# Reading a nanobody interface, mutation by mutation

Our target is a 4'-phosphopantetheinyl transferase superfamily protein from Campylobacter sp. RM12175: MGVDLELIKNRNFDIHMEYCFSNHQIFRVENSDNKLIEFYKIWTLKEAQIKLLNLGFYAIEKVGDEDLMNYSDIIESGDMKFIYTAVTF

Our starting binder is a nanobody: QVQLQESGGGLVQAGGSLRLSCAASGTTLSDIPMGWYRQAPGKQREWVAGIFPDDYTTYADFVKGRFTISRDNAKNTVFLQMNSLKPEDTAVYYCNRLPRRRDPTPDPWGKGTQVTVSS

Predicted complex (target, then binder):
């Protein structure tokens, strides 16, 4: 099982998407009701898949599709929000 | 034309530290995601670490907290602080942009800087 947990921060993620997201993934973010959450769902899914498949960061653009079983949840602790994503075969 | 110049390598005993530098001309490093790469004899060049314009950093699994990528925008320079060095870290180290999804072409590679870790 691959997992990733990230603190959700309001940031300019356009450059992250330009380097790390496919056109389809960018489309998902841009057409979401909550672009920040959708960005982090895709980002944490990429990181979790890299860990599950024992890949390097070089594969970051090529992963992040929902071909594998996956789960994401938002965890609140005080004023902070985290997103947790898990991926398995 | 982008030119990248790596420095700071050398011979060090296992457990030692080195700080690598990557100076650039012909581009502004603070505007683009940058990475460190390494190549051992007979092996393919492999990614080591990356840094984004917003200072998000990411590392290959083999780094395990031993290396830190950083930059000094005023000097147009990216750094790699390498601690707890192992003989397996012996390689020529290079910097370059991270590949863009629409144009993954790297900048012209510099000569690199040799890191040699003895036991």
């Amino acid at each position: 099982m691959g997992v990733d947990l990230e603190l959700i921060k309001n940031r300019n993620f356009d450059i992250h998407m330009e380097y790390c997201f496919s056109n389809h993934q960018i489309f998902r973010v841009e057409n979401s009701d909550n672009k920040l959450i959708e960005f982090y769902k895709i980002w944490t899914l990429k990181e979790a898949q890299i860990k599950l498949l024992n890949l390097g960061f070089y594969a970051i653009e090529k992963v992040g599709d929902e071909d594998l079983m996956n789960y994401s949840d938002i965890i609140e602790s005080g004023d902070m929000k985290f997103i947790y994503t898990a991926v398995t075969f | 034309q982008v030119q990248l110049q790596e420095s700071g390598g050398g011979l060090v005993q296992a457990g030692g530290s080195l700080r690598l530098s990557c100076a650039a001309s012909g581009t502004t490093l603070s505007d683009i995601p940058m990475g460190w790469y390494r190549q051992a004899p007979g092996k393919q060049r492999e990614w080591v670490a990356g840094i984004f314009p917003d200072d998000y950093t990411t590392y290959a699994d083999f780094v395990k907290g031993r290396f830190t990528i950083s930059r000094d925008n005023a000097k147009n320079t990216v750094f790699l602080q390498m601690n707890s060095l192992k003989p397996e870290d012996t390689a020529v180290y290079y910097c370059n942009r991270l590949p863009r999804r629409r144009d993954p072409t790297p900048d012209p590679w510099g000569k690199g800087t040799q890191v040699t870790v003895s036991s």

The site is mostly helical. The binder's CDR2 lies against target His16, Trp43 and Phe57, while CDR1 and CDR3 both touch target Tyr19. Numbering is sequential along each chain, not an antibody scheme.

Every structure and outcome here is a computed prediction, with no binding measurements behind it. We compare each variant with the reference, the best design so far, and all mutations are in the binder.

## 1. Positions 56 and 99

We begin with p.Tyr56Met/p.Pro99Leu, which is predicted to bind better and becomes the reference. Tyr56 hydrogen-bonds to target Trp43 and Glu47. Flexible methionine gives up those bonds but keeps touching His16 and Trp43, and reaches Arg11 and Phe39. Leu99, like the proline, only grazes the target. The pose also shifts, with binder Leu98 and Arg100 gaining hydrogen bonds and Arg101 losing its earlier ones, so neither mutation can claim the credit alone.

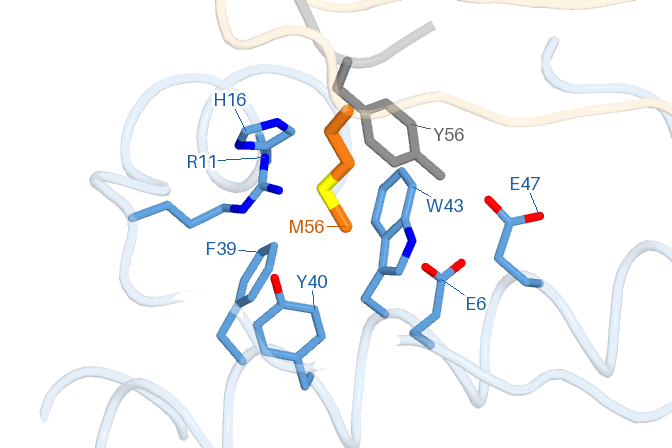
Here is p.Tyr56Met near target Arg11, His16, Phe39, Trp43 and Glu47, with the old side chain gray, the new one orange and target residues blue. Each close-up shows one of several predicted models, with close polar atoms joined by dashes; the text follows the consensus of the predictions, so the two can differ.

## 2. Positions 59 and 99

The pair p.Tyr59Arg/p.Leu99Phe is predicted to be severely damaging, and no reliable complex emerges. In the reference, Tyr59 has no stable contact and Leu99 just brushes target Phe57 and Tyr58, so the contacts leave this unexplained.

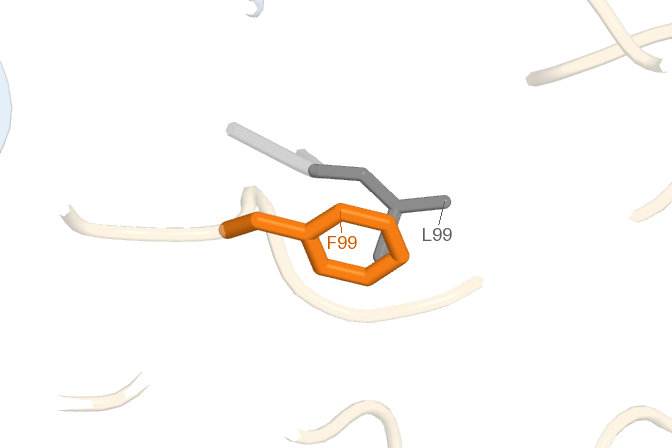
This is p.Leu99Phe, with no target residue near enough to draw.

## 3. Position 52

With p.Phe52Leu, predicted binding is far worse and the placement becomes uncertain. Phe52 nestles among target His16, Tyr19, Cys20, Trp43 and Phe57. Leucine is also hydrophobic, so this aromatic pocket probably needs the size and flat face of the ring.

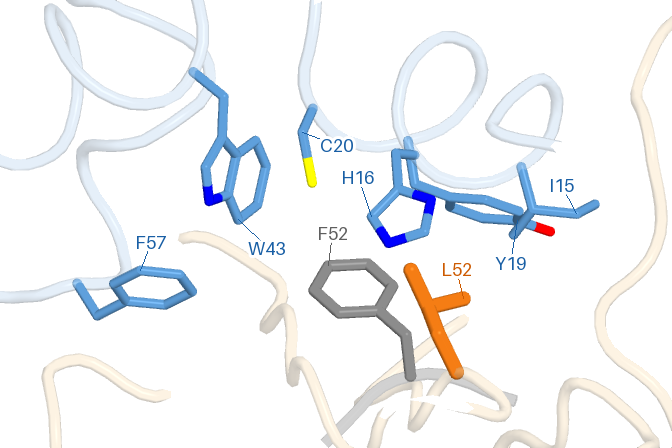
We see p.Phe52Leu among target His16, Tyr19, Cys20, Trp43 and Phe57.

## 4. Position 101

The charge reversal p.Arg101Glu is predicted to be advantageous, and we carry it forward. Both residues make a backbone hydrogen bond with target Tyr58 and lie against Tyr58 and Lys62. Glutamate adds a salt bridge to that lysine, plausibly turning repulsion into attraction.

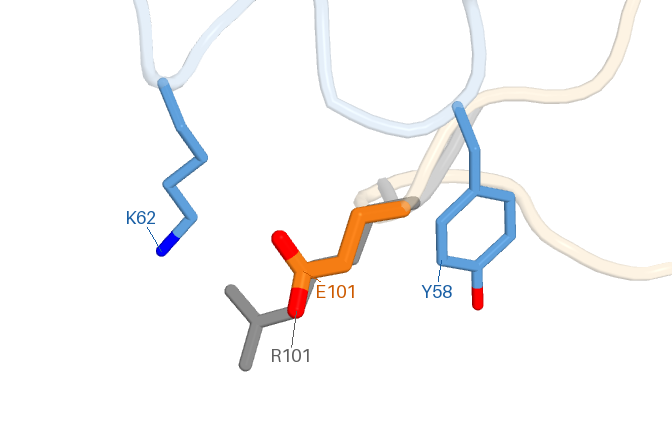
The view shows p.Arg101Glu beside target Tyr58 and Lys62.

## 5. Position 58

Next, p.Thr58Ser is predicted to be tolerated, with no gain, so the reference stands. Serine keeps the hydrogen bond to target Glu47 but loses threonine's contact with Phe57. The methyl group seems dispensable.

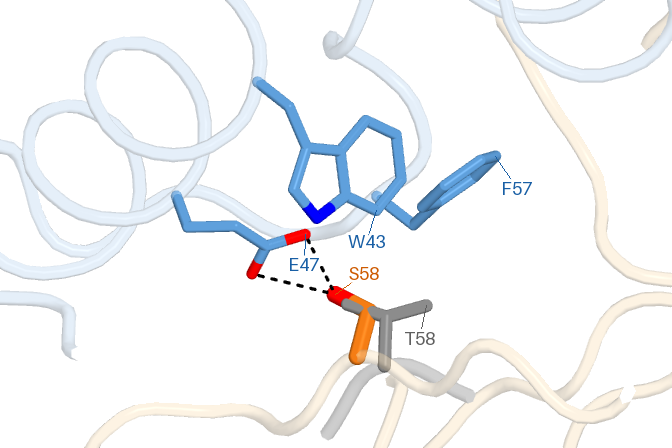
Target Trp43, Glu47 and Phe57 surround p.Thr58Ser.

## 6. Positions 54 and 100

Variant p.Asp54Ser/p.Arg100Met is predicted to bind much worse, with no dependable pose. In the reference, Asp54 forms a salt bridge with target Arg11 and a hydrogen bond with His16. Arg100 pairs with target Glu61 and bonds to the backbone of Tyr19. Both charges vanish together, so we cannot apportion the loss.

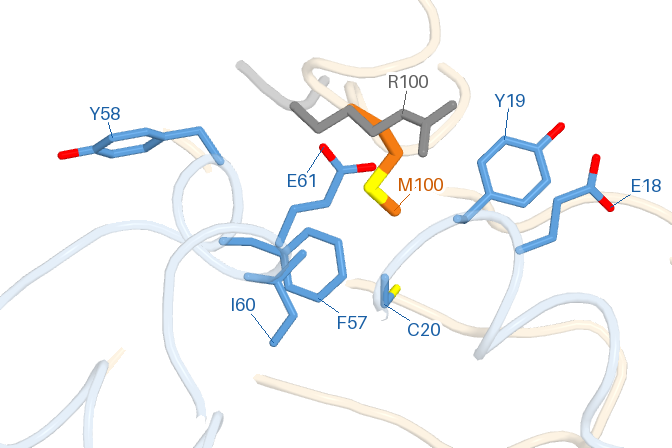
Here p.Arg100Met appears near target Glu18, Tyr19 and Glu61.

## 7. Position 58

For p.Thr58Ile, predicted binding is essentially unchanged, and we keep threonine. Isoleucine cannot hydrogen-bond to target Glu47, but rests against Trp43, Glu47 and Phe57. Given the serine result, either a hydroxyl or extra packing appears to serve.

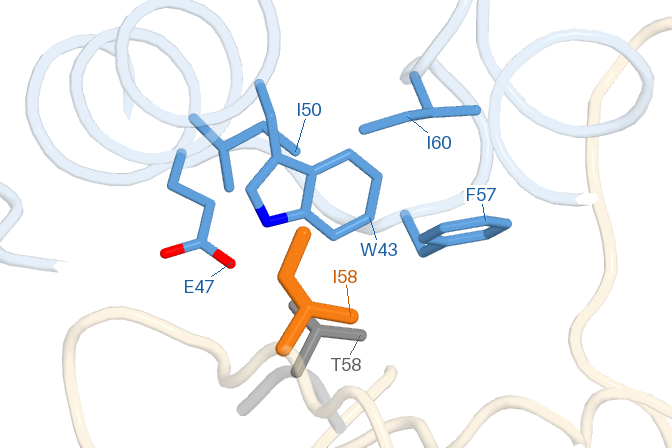
This shows p.Thr58Ile with target Trp43, Glu47 and Phe57.

## 8. Positions 52 and 99

The combination p.Phe52His/p.Leu99Gln is predicted to bind worse. The smaller, more polar ring retains target His16 and Phe57 but lets go of Tyr19, Cys20 and Trp43. Gln99 stays peripheral, and binder Asp54 trades its salt bridge with target Arg11 for a backbone hydrogen bond. An underfilled pocket is a likely cause, though not an isolated one.

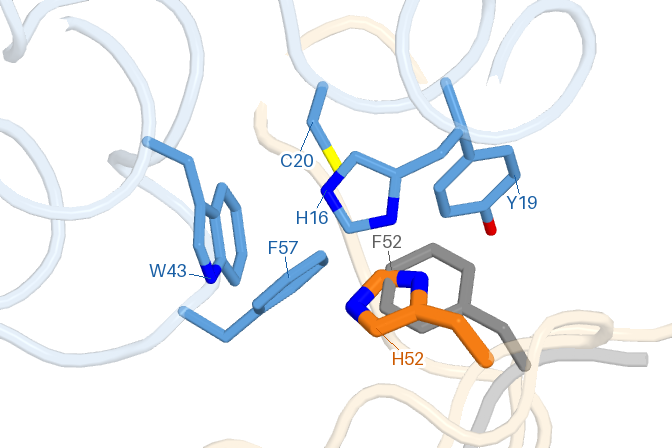
We see p.Phe52His facing target His16, Tyr19, Cys20, Trp43 and Phe57.

## 9. Positions 52 and 54

Together, p.Phe52Val/p.Asp54Lys are predicted to be highly damaging, leaving no trustworthy binding mode. Valine offers the aromatic pocket even less than leucine, while lysine replaces the acidic partner of target Arg11 with a like charge. Either could be responsible.

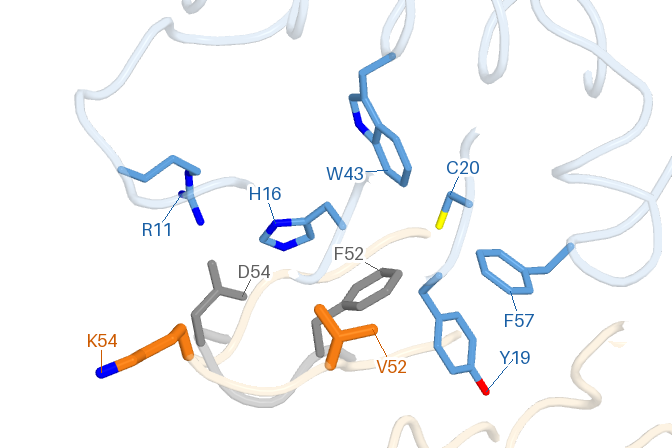
Variant p.Phe52Val/p.Asp54Lys is overlaid on the reference pose, near target Arg11, His16, Trp43 and Phe57.

## 10. Positions 33 and 98

Predicted binding falls steeply with p.Pro33Ile/p.Leu98Ile, and the complex is poorly defined. In the reference, Pro33 sits against target Tyr19, while Leu98 bonds to that tyrosine through its backbone and touches Phe57. Branching close to the backbone may disturb either fit.

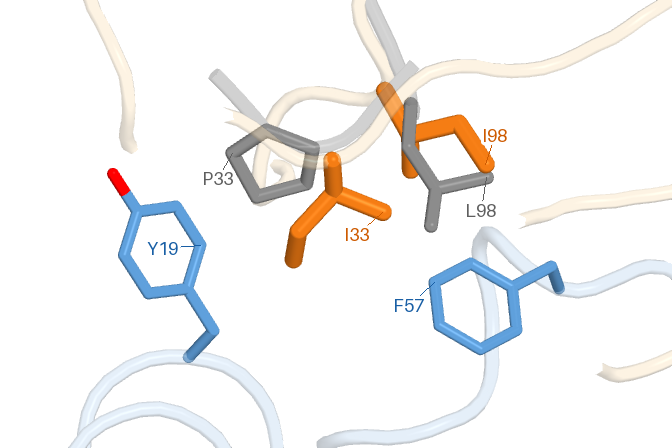
Target Tyr19 and Phe57 are drawn with p.Pro33Ile/p.Leu98Ile.

## 11. Position 54

Mutation p.Asp54Thr is predicted to be neutral, so aspartate stays. Threonine loses the salt bridge to target Arg11 yet still touches and hydrogen-bonds to His16. The charge therefore looks optional, which turns some suspicion in variant 6 toward binder position 100.

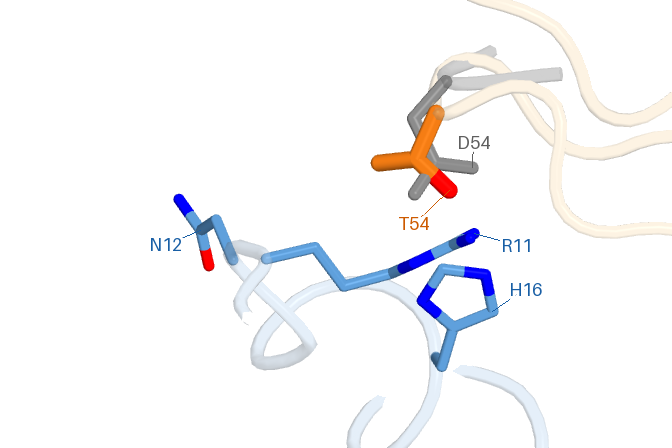
Here is p.Asp54Thr beside target Arg11, Asn12 and His16.

## 12. Position 98

On its own, p.Leu98Ile is predicted to bind worse. Isoleucine keeps the contact with target Phe57, but the backbone hydrogen bond to Tyr19 disappears. Elsewhere, binder Trp47 leaves target Gly56, and binder Asp54 loses its bond to His16 while gaining a backbone bond to Arg11. Side-chain shape seems to influence how the binder seats. The loss is milder than in variant 10, suggesting that replacing Pro33 adds a cost there.

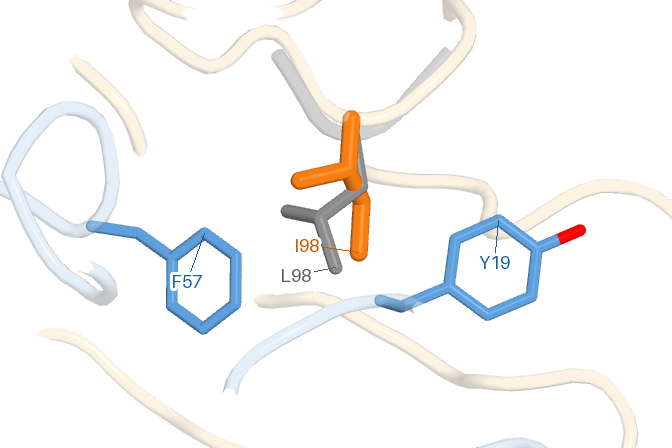
The view shows p.Leu98Ile next to target Tyr19 and Phe57.

## 13. Positions 33 and 52

Variant p.Pro33Val/p.Phe52His is predicted to bind far worse. Valine preserves proline's contact with target Tyr19, but His52 retains only His16 from the pocket that phenylalanine fills. This again points toward the ring, although the valine may contribute.

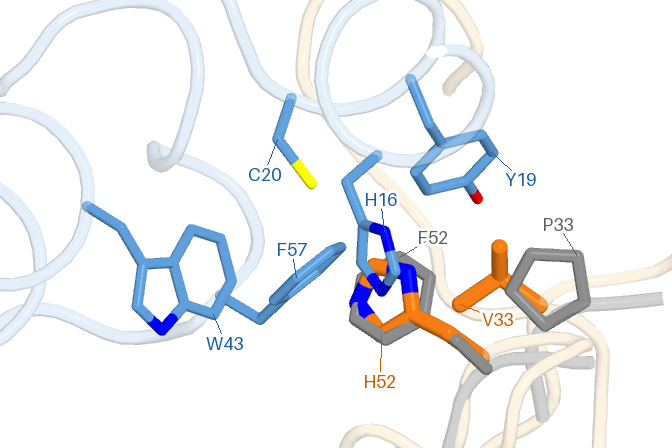
We see p.Pro33Val/p.Phe52His with target His16, Tyr19, Cys20, Trp43 and Phe57.

## 14. Position 56

Mutation p.Met56Thr is predicted to be strongly damaging. Threonine hydrogen-bonds to target Arg11 and still touches His16, but loses methionine's contacts with Phe39 and Trp43. Binder Asp54 also loses its bond to target His16. A new polar bond apparently cannot replace a long side chain reaching the aromatic residues.

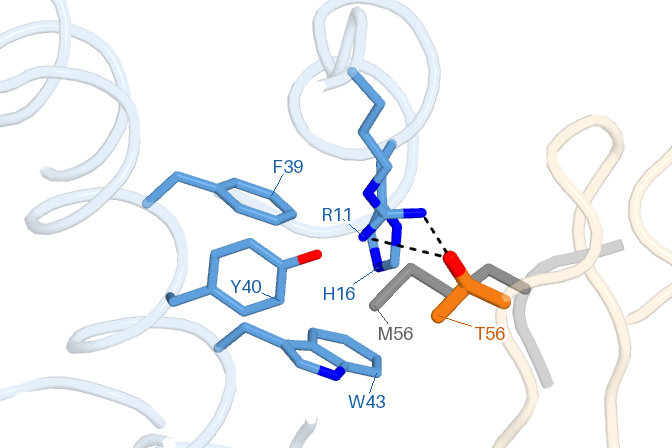
This is p.Met56Thr near target Arg11, His16, Phe39 and Trp43.

## 15. Positions 56 and 99

With p.Met56Asp/p.Leu99Asp, the nanobody is predicted to bind much worse and has no convincing placement. Short, charged aspartate is probably a poor substitute for methionine against target Phe39 and Trp43. Any cost of replacing the peripheral Leu99 cannot be separated out.

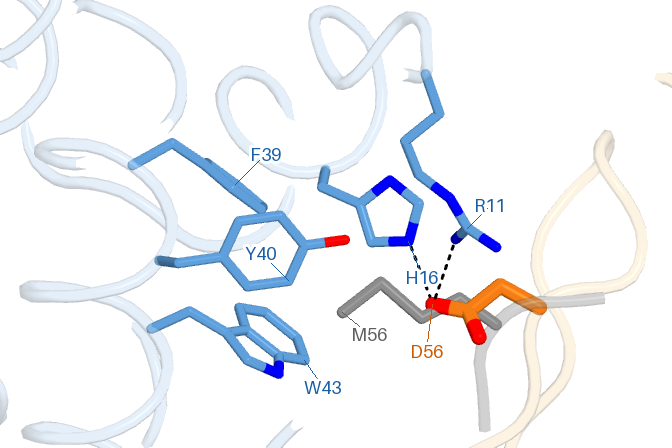
Target Arg11, His16, Phe39 and Trp43 frame p.Met56Asp.

## 16. Positions 58 and 99

A large loss in binding is predicted for p.Thr58Asp/p.Leu99Gly, whose pose is unresolved. Aspartate would put a negative charge where threonine bonds to target Glu47. Glycine removes little direct contact but could loosen CDR3. Both remain possible explanations.

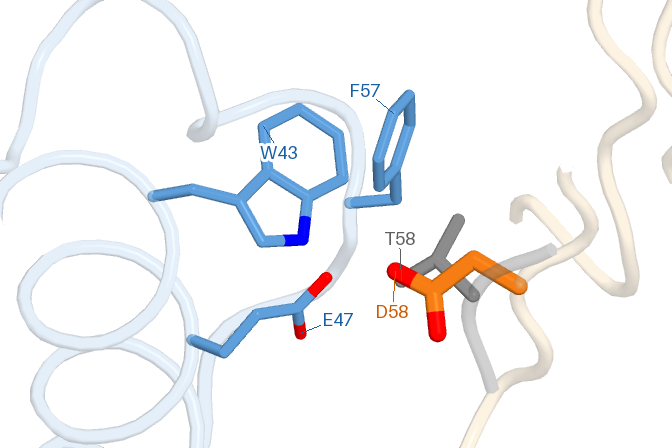
Here p.Thr58Asp is shown with target Trp43, Glu47 and Phe57.

## 17. Positions 55 and 57

The pair p.Asp55Gly/p.Thr57Ser is predicted to bind better, giving us a new reference. Neither position holds a stable contact before or after, so contacts do not explain the gain. Perhaps glycine eases the CDR2 turn between the contacting residues 54 and 56.

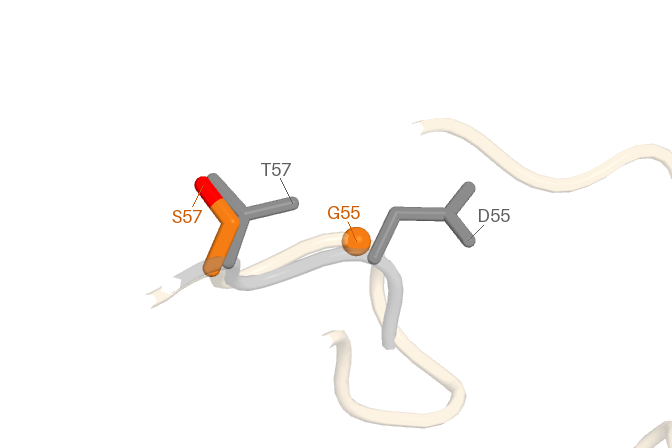
This shows p.Asp55Gly/p.Thr57Ser, with no target residue within drawing distance.

## 18. Positions 31 and 104

Variant p.Asp31Asn/p.Pro104Glu is predicted to be advantageous, and both mutations are kept. Asn31 lightly touches target Ile15, where aspartate has no stable contact, while Glu104 gives up proline's contact with target Tyr58. Binder Arg100 gains packing against target Glu61, but binder Glu101 loses packing against target Tyr58, and binder Arg102 loses its bond to the target's Glu18 backbone. These exchanges offer no clear explanation.

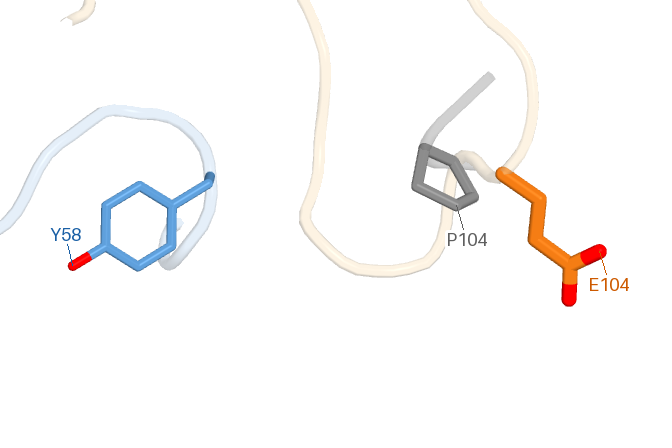
We see p.Pro104Glu alongside target Tyr58.

## 19. Positions 58 and 98

For p.Thr58Arg/p.Leu98Ala, predicted binding is far worse, with no credible complex, and the reference stands. Arginine might pair with target Glu47 but may be too bulky for threonine's place. Alanine would shorten Leu98's reach toward target Phe57. We cannot separate these effects.

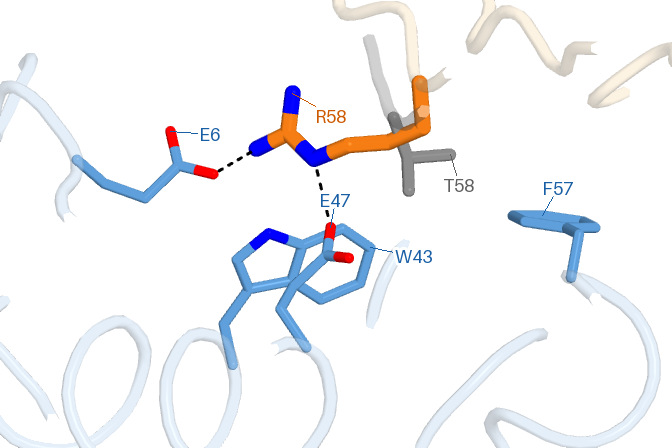
The view shows p.Thr58Arg near target Glu6, Trp43, Glu47 and Phe57.

## What this target wants

The best design is variant 18, carrying p.Asp31Asn/p.Asp55Gly/p.Tyr56Met/p.Thr57Ser/p.Pro99Leu/p.Arg101Glu/p.Pro104Glu. It is predicted to bind far better than the start, with a confidently modelled interface.

Its sequence is: QVQLQESGGGLVQAGGSLRLSCAASGTTLSNIPMGWYRQAPGKQREWVAGIFPDGMSTYADFVKGRFTISRDNAKNTVFLQMNSLKPEDTAVYYCNRLLRERDETPDPWGKGTQVTVSS

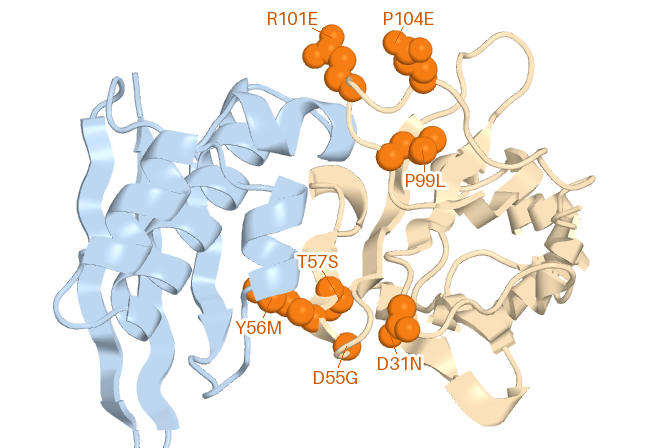
In the whole final complex, the target is pale blue and the binder pale orange, with orange spheres marking side chains that differ from the start.

The predictions favor a hydrophobic center on the binder. Phe52 fills the pocket of target His16, Tyr19, Cys20, Trp43 and Phe57, and the long Met56 reaches target Phe39 and Trp43. Binder Leu98 and framework Trp47 meet target Phe57, while binder Pro33 rests on target Tyr19.

Around that center, they favor complementary charges in CDR3: binder Glu101 for target Lys62, and binder Arg100 and Arg102 for target Glu61, although only position 101 is tested alone. Binder position 54 accepts aspartate or threonine, each bonding to target His16, and position 58 accepts threonine, serine or isoleucine.

They disfavor smaller side chains at binder position 52, short polar ones at 56 and isoleucine at 98. Charges at 58 and replacements for Pro33 also look risky, though that evidence comes only from paired mutations.